Biochemist: The target is a DUF3846 domain-containing protein from Bacillota: MKCLLIRPGQQPEEAVISDDLQSIQRFLGGPVEAIPFSLDWAAILSNANGPFHEEAEPNRVHKGEMIYGPFLVVGAARTRYKSLNAEQMERYKDMFRLDGDGE

The starting binder is a nanobody, numbered sequentially along its chain: QVQLVESGGGLVQAGGSLRLSCGASGTTFKLVLMGWYRQASGKQRELVASIASSGGTKYADSVKGRFTISRDNAKNTVYLQMNSLKPEDTAVYYCKAYFLRRNTVYSYWGQGTQVTVSS

The predicted pose of the binder on its target:
């Protein structure tokens, strides 16, 4: 599935991963926490243990909540995750981009 | 530019104490976390202790009860009090600070300060 990968201190990066839970957990390095977007068929997937690991780094704030460690933005449907479409990909790249690039 | 300046490292006998300082300057962005990492020769850099802007702390298991992290919010300064030092604590100690700008966290490293604990 085509998704967005966001690492601490880095620009958003397009990635392709398998859509099964085991592959997502292996990629994130732990159990998966999902935070759905309110007005879109998409979700943030992060390491559920991220805030509690001594090496967890603060990454981005979303809706007033700190996300720790690397996370994915994926398309969401009823009971499964799917690829982002092209418009979603560009929108979430813009949402999570690092500042200071446009001088 | 953000600058982190570390001080307080040196040579000390086992069982001794040191106090490291790290001051952050060059930004008005919200400081969200400051911490100390260490890197022994030939090893990966590891978290030693961190303190959030809210006052919450984390410690590596190897330093719990011996090291205390604290901060002065007015000065954007973090301190690491290191007691009961062991030769295994020998490393370069790095300060790292995390600042929030809009919805993105930016991080910066200090230059490092050597701590050497002799037996």

Structural biologist: The structures and binding outcomes here are all predictions, with no measurements behind them.

Biochemist: Does the nanobody mutant with Y98I, T104E and V105W retain less affinity than the starting template?

Structural biologist: Yes, it is predicted to retain less. In the template's CDR3, Y98 hydrogen-bonds to target E57, T104 rests on target R60 and L98, and V105 fits against target P58, N59 and M66. The mutant cannot be placed reliably, so its contacts are unknown. Isoleucine cannot make that hydrogen bond, and tryptophan may be too bulky.

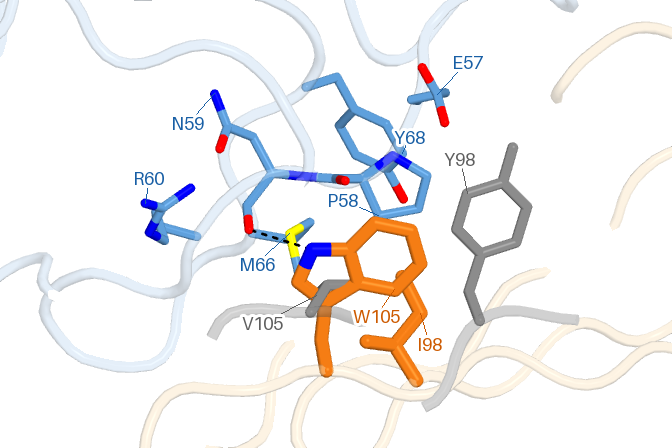
V105W and Y98I near target E57, P58 and M66, with old side chains gray, new ones orange and target residues blue. Here and below, any dashes link polar atoms that lie close in one sampled model; only those that persist from model to model count as bonds in the text.

Biochemist: What is the predicted binding consequence of Y59K, Y98R and R102I?

Structural biologist: Decline. Binder Y59 has no stable contact, but Y98 lies against target E57 and P58, and R102 forms a salt bridge with target D99. No dependable pose emerges. Arginine could in principle pair with E57, but perhaps charge cannot replace the ring's fit.

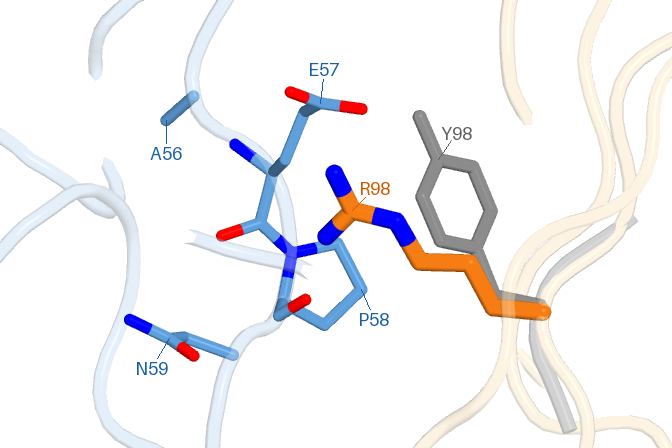
Y98R, overlaid on the template's pose, beside target E57 and P58.

Biochemist: Frankly, are G56I and T104A bad news for binding?

Structural biologist: No, good news: predicted binding rises sharply, and this becomes the template. Position 56, in CDR2, has no steady contact before or after. A104 keeps threonine's contact with target R60 and drops the one with L98. A small nonpolar side chain may let CDR3 settle closer, but neither edit is tested alone.

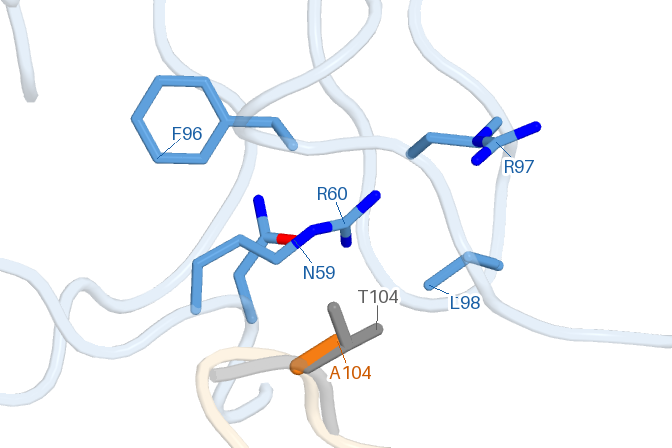
T104A beside target R60 and L98.

Biochemist: Would the nanobody bind better or worse after K30R, L33Q and R102G?

Structural biologist: Better, by prediction, so all three join the template. In CDR1, position 30 stays without a stable contact, while Q33 leans on target P58 as leucine does. G102 gives up the salt bridge to target D99, and binder K58 gains a hydrogen bond to the backbone of target A56. Glycine might ease the CDR3 turn, though the credit cannot be divided.

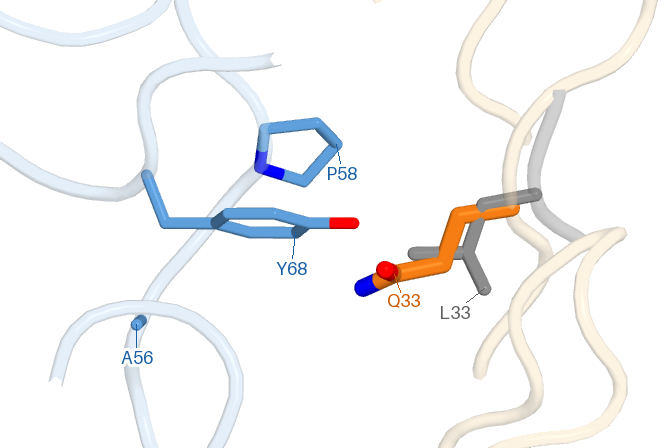
L33Q beside target A56, P58 and Y68.

Biochemist: Does Y98K with R101A represent an improvement?

Structural biologist: No, a large predicted regression, with no trustworthy placement. Binder R101 only grazes target D99, whereas Y98 both hydrogen-bonds to target E57 and covers P58. Trading that flat ring for a flexible lysine seems the likelier cost.

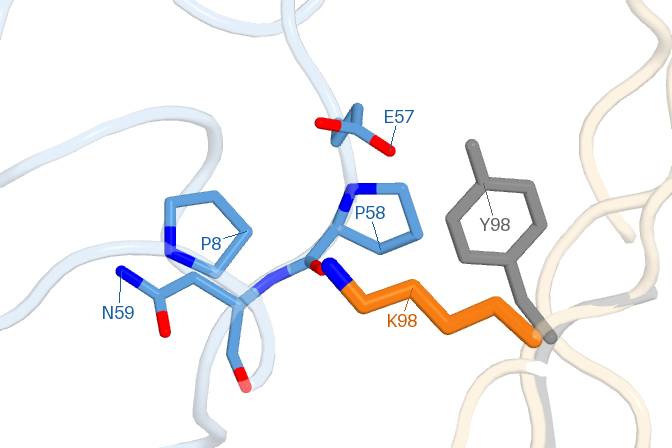
Y98K, overlaid on the template's pose, near target E57 and P58.

Biochemist: What do I56G and A104S do to binding?

Structural biologist: They greatly weaken predicted binding. G56 loses isoleucine's light touch on target P51, and S104 leaves target R60, just brushing L98. The nanobody shifts: its V32 meets target V61, its L47 meets target F52, and its Q33 swaps target P58 for a hydrogen bond to Y68. Binder K58 loses its bonds to target P51 and A56. Glycine at 56 with a hydroxyl at 104 again fares poorly, though either could be responsible.

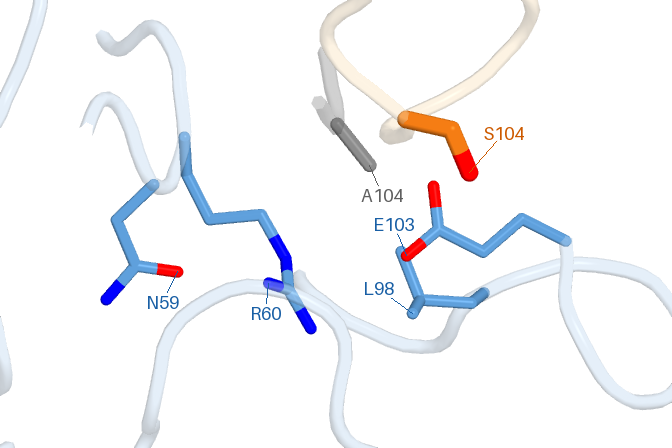
A104S near target R60 and L98.

Biochemist: Does the mutant with F29D, Y98F and A104P retain less affinity than the template?

Structural biologist: Yes, far less is predicted, and its position is uncertain. Phenylalanine lacks the hydroxyl that bonds to target E57. Proline may distort the binder's backbone beside target R60, and although F29 has no steady target contact, a charge there could unsettle CDR1.

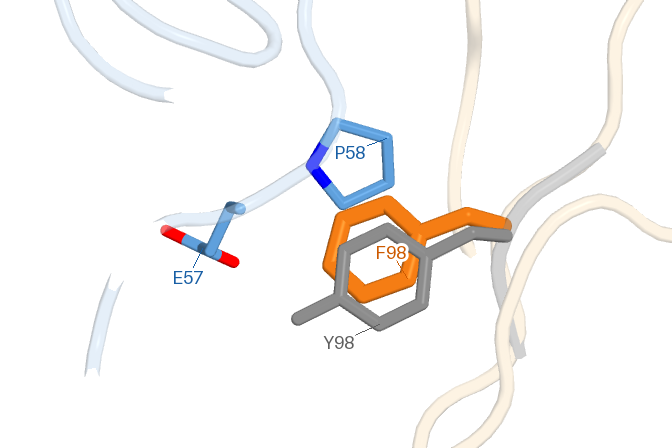
Y98F, overlaid on the template's pose, beside target E57 and P58.

Biochemist: Give me a verdict on the expected effect of K58L with V105M.

Structural biologist: Decline, and a steep one. In the template, K58 of CDR2 hydrogen-bonds to the target backbone at P51, H53 and A56, which a leucine side chain cannot do. Methionine may also overfill valine's place against target P58 and M66. The mutant yields no credible pose to check either idea.

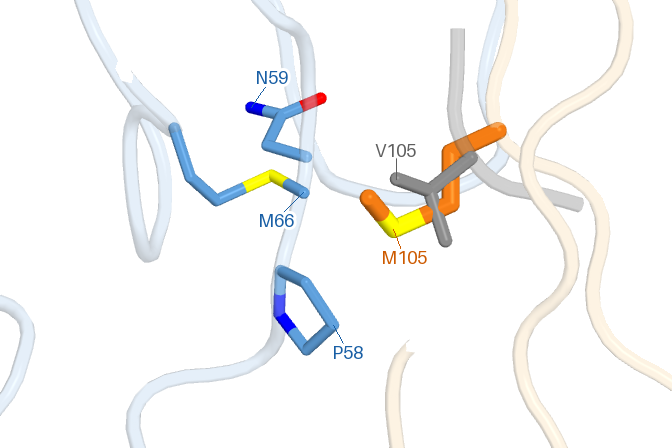
V105M, overlaid on the template's pose, against target P58, N59 and M66.

Biochemist: Are Y59L, N103F and Y106M bad news?

Structural biologist: Yes, modelled binding suffers badly, leaving no clear docking arrangement. Binder N103 hydrogen-bonds to the backbones of target V61 and M95, while Y106 lies on target L98 and bonds to the backbone of D99. Nonpolar replacements would forfeit any bonds made through those side chains. Binder Y59 has no steady contact to lose.

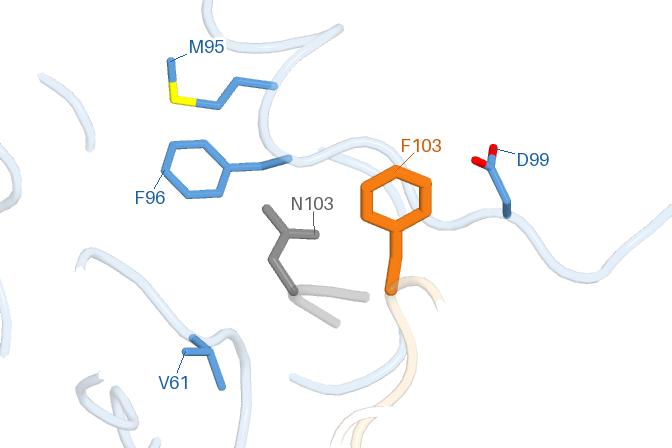
N103F near target V61, M95 and F96.

Biochemist: Would binding be better or worse after V32W, K58R and Y106V?

Structural biologist: Much worse, the prediction says, and the new contacts are unresolved. Tryptophan may crowd the spot where binder V32 meets target P58 and M66. Arginine keeps lysine's charge, but its broad tip may not suit the target loop around H53. Valine probably lacks tyrosine's reach toward target L98 and D99.

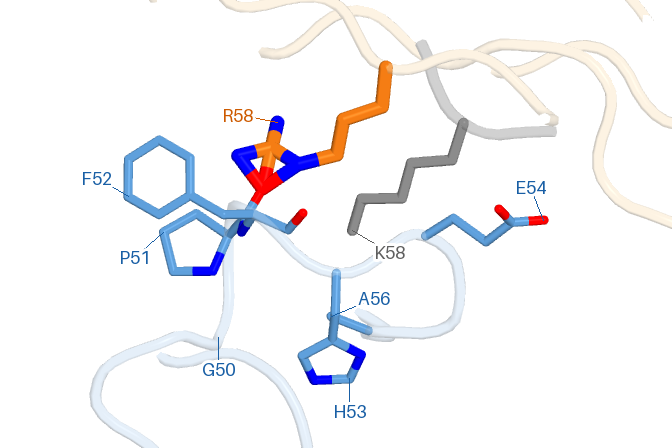
K58R beside target P51, H53 and A56.

Biochemist: Do Y59W, K96R and R101P amount to an improvement?

Structural biologist: No, a severe computed regression, without a reliable pose. K96, at the base of CDR3, forms a salt bridge with target E57, and arginine may not reproduce its geometry. Binder Y59 and R101 offer little direct contact, but tryptophan's bulk or proline's rigidity could reshape their loops.

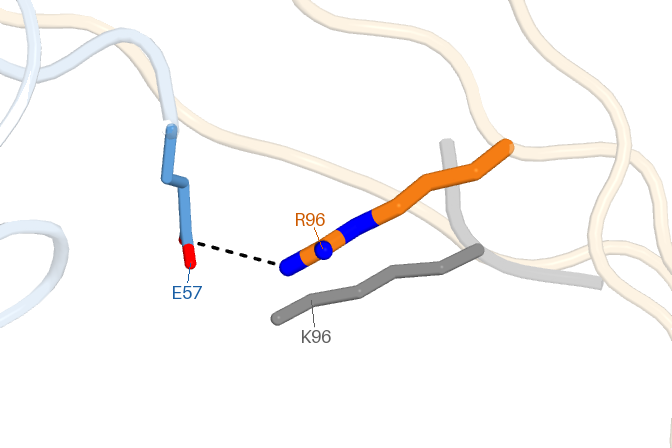
K96R beside target E57.

Biochemist: What do L100I and V105N do to binding?

Structural biologist: They are expected to weaken it greatly. Binder L100 sits against target V61, and V105 nestles by target P58 and M66 while pairing backbones with N59. The mutant has no convincing placement. Asparagine would bring a polar amide into a largely greasy patch, and isoleucine's different branching might matter too.

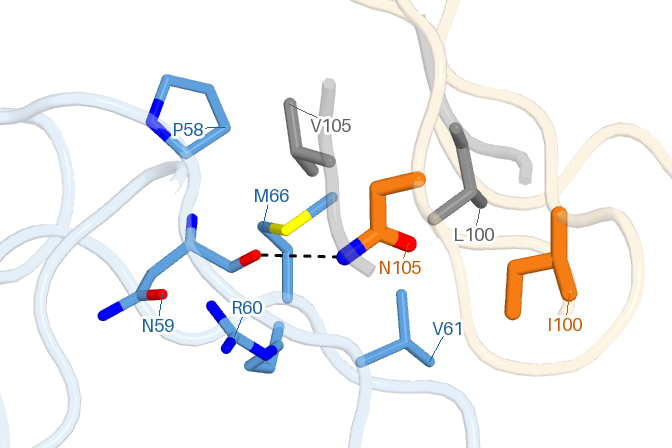
V105N and L100I near target P58, V61 and M66.

Biochemist: Does the mutant with Q33Y, R101Y and Y106W retain less affinity than the template?

Structural biologist: Yes, its predicted affinity is far lower. In the template, Q33 touches target P58, R101 skims target D99, and Y106 engages target L98 and D99. The new rings may be hard to accommodate, and tryptophan lacks tyrosine's hydroxyl, but the pose is too uncertain to tell.

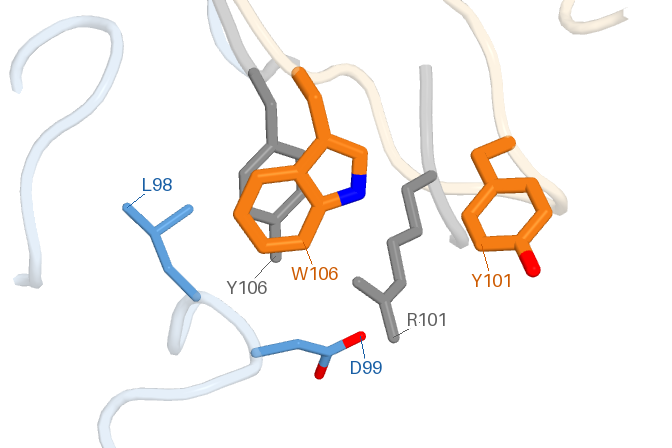
Y106W and R101Y, overlaid on the template's pose, near target L98 and D99.

Biochemist: A verdict on the predicted effect of K58V with Y106N?

Structural biologist: Decline. V58 exchanges lysine's hydrogen bonds for contact with target E54, which binder framework residue L47 now also meets. N106 only brushes target D99 and D101, losing tyrosine's hold on L98 and its hydrogen bond. The added packing apparently does not repay those losses.

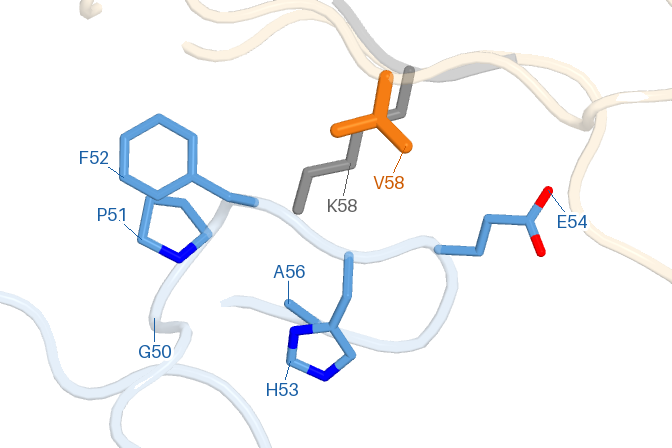
K58V near target P51, H53, E54 and A56.

Biochemist: Be blunt: are V32L, Y98T and N103V bad news?

Structural biologist: Yes, predicted binding suffers heavily, and no settled pose results. Threonine is probably too short to span target E57 and P58 as Y98 does. Valine has no amide to offer the backbone of target M95, and leucine adds bulk where binder V32 meets target P58 and M66.

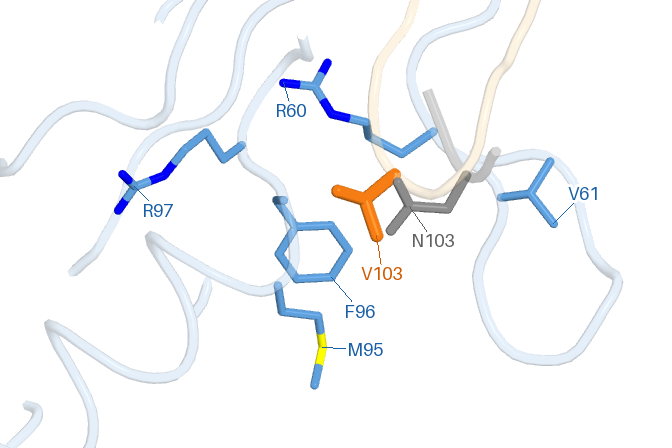
N103V, overlaid on the template's pose, near target V61 and M95.

Biochemist: Would it bind better or worse after Q33M and A52T?

Structural biologist: Neither; predicted binding is similar, so the template stays. M33 rests on target P58 just as glutamine does, and binder position 52 makes no lasting contact either way. Leucine, glutamine and methionine all make the P58 contact, suggesting that it does not depend on polarity.

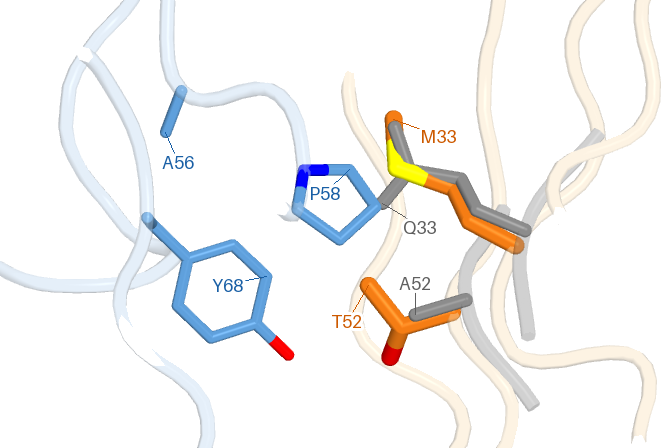
Q33M and A52T with target A56, P58 and Y68.

Biochemist: Is the mutant with K58T, Y59K and N103M an improvement?

Structural biologist: No, a major regression in predicted binding. T58 loses lysine's bonds to the target loop, and binder position 59 still has no stable contact. M103 keeps the backbone pairing with target V61 and leans against it, but loses the bond to M95. Those missing polar contacts plausibly explain the drop.

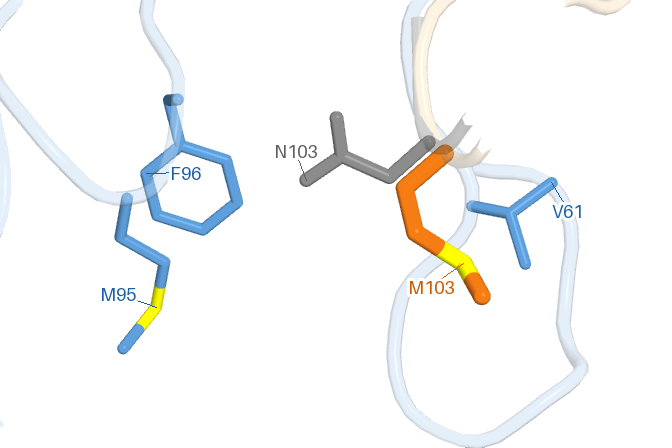
N103M beside target V61, M95 and F96.

Biochemist: What do Y98V and R101M do to binding?

Structural biologist: They weaken computed binding sharply, and the mutant cannot be positioned with confidence. Binder R101 has only a glancing contact with target D99, so suspicion falls on losing Y98's ring and hydroxyl at target E57 and P58.

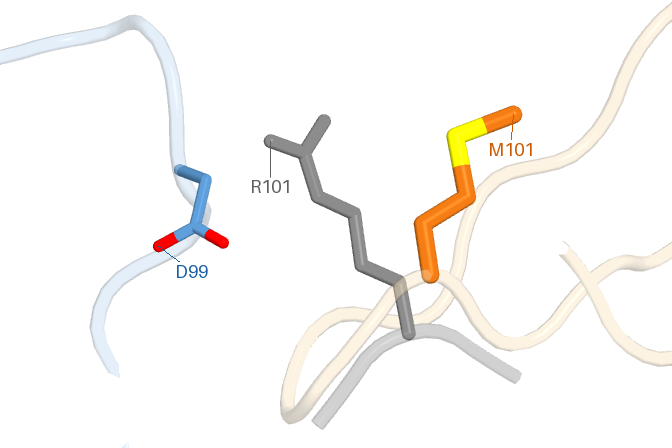
R101M, overlaid on the template's pose, near target D99.

Biochemist: Does the mutant with R101N, A104D and V105Y retain less affinity than the template?

Structural biologist: Yes, far less by prediction, with no dependable new contacts to inspect. Aspartate might seem suited to target R60, but may not fit where alanine sits. Tyrosine could crowd target P58 and M66 and disturb the backbone pairing with N59. Binder R101 has little contact to surrender.

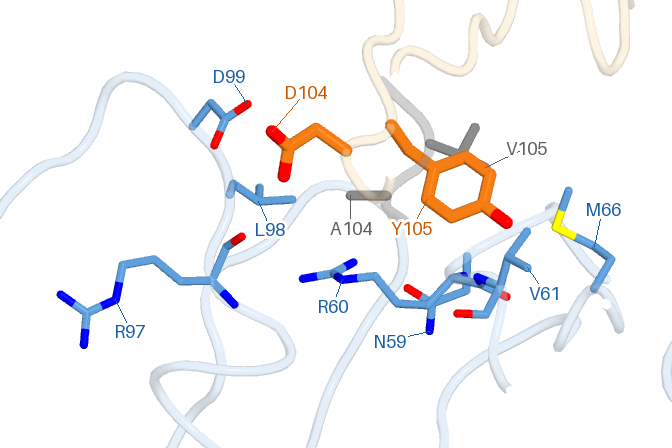
V105Y and A104D, overlaid on the template's pose, near target N59, R60 and M66.

Biochemist: Which design comes out best overall?

Structural biologist: The template carrying K30R, L33Q, G56I, R102G and T104A. It is predicted to bind far better than the start, with moderate confidence in its interface. Its sequence is: QVQLVESGGGLVQAGGSLRLSCGASGTTFRLVQMGWYRQASGKQRELVASIASSGITKYADSVKGRFTISRDNAKNTVYLQMNSLKPEDTAVYYCKAYFLRGNAVYSYWGQGTQVTVSS

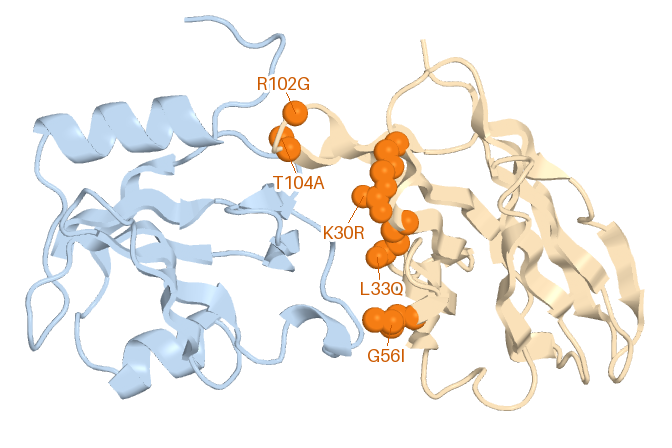
The whole final complex, with the target pale blue, the binder pale orange and side chains that differ from the start as orange spheres.

Biochemist: So what does this target want from a binder?

Structural biologist: The predictions favor a CDR3 running along the target's strand, with binder N103 and V105 pairing backbones with target V61 and N59. Modestly sized nonpolar side chains surround that pairing: binder V32 and V105 on target P58 and M66, and L100 on target V61. Alanine at 104, against target R60, is favored together with isoleucine at 56, though their contributions are never separated.

They also favor specific polar anchors. Binder K58 bonds to the target backbone at P51, H53 and A56, while K96 and Y98 converge on target E57. Binder N103 reaches the backbone of target M95, and Y106 covers target L98 while bonding to the backbone of D99. Binder position 33 accepts glutamine or methionine, and the salt bridge from 102 appears dispensable.

The predictions argue against replacing the nanobody's K58, Y98, N103 or Y106, putting polar residues or proline at 104, or making 105 larger or polar. Even mutants with conservative swaps at the anchors fare poorly. Because every mutant combines edits, these preferences are inferred from recurring patterns.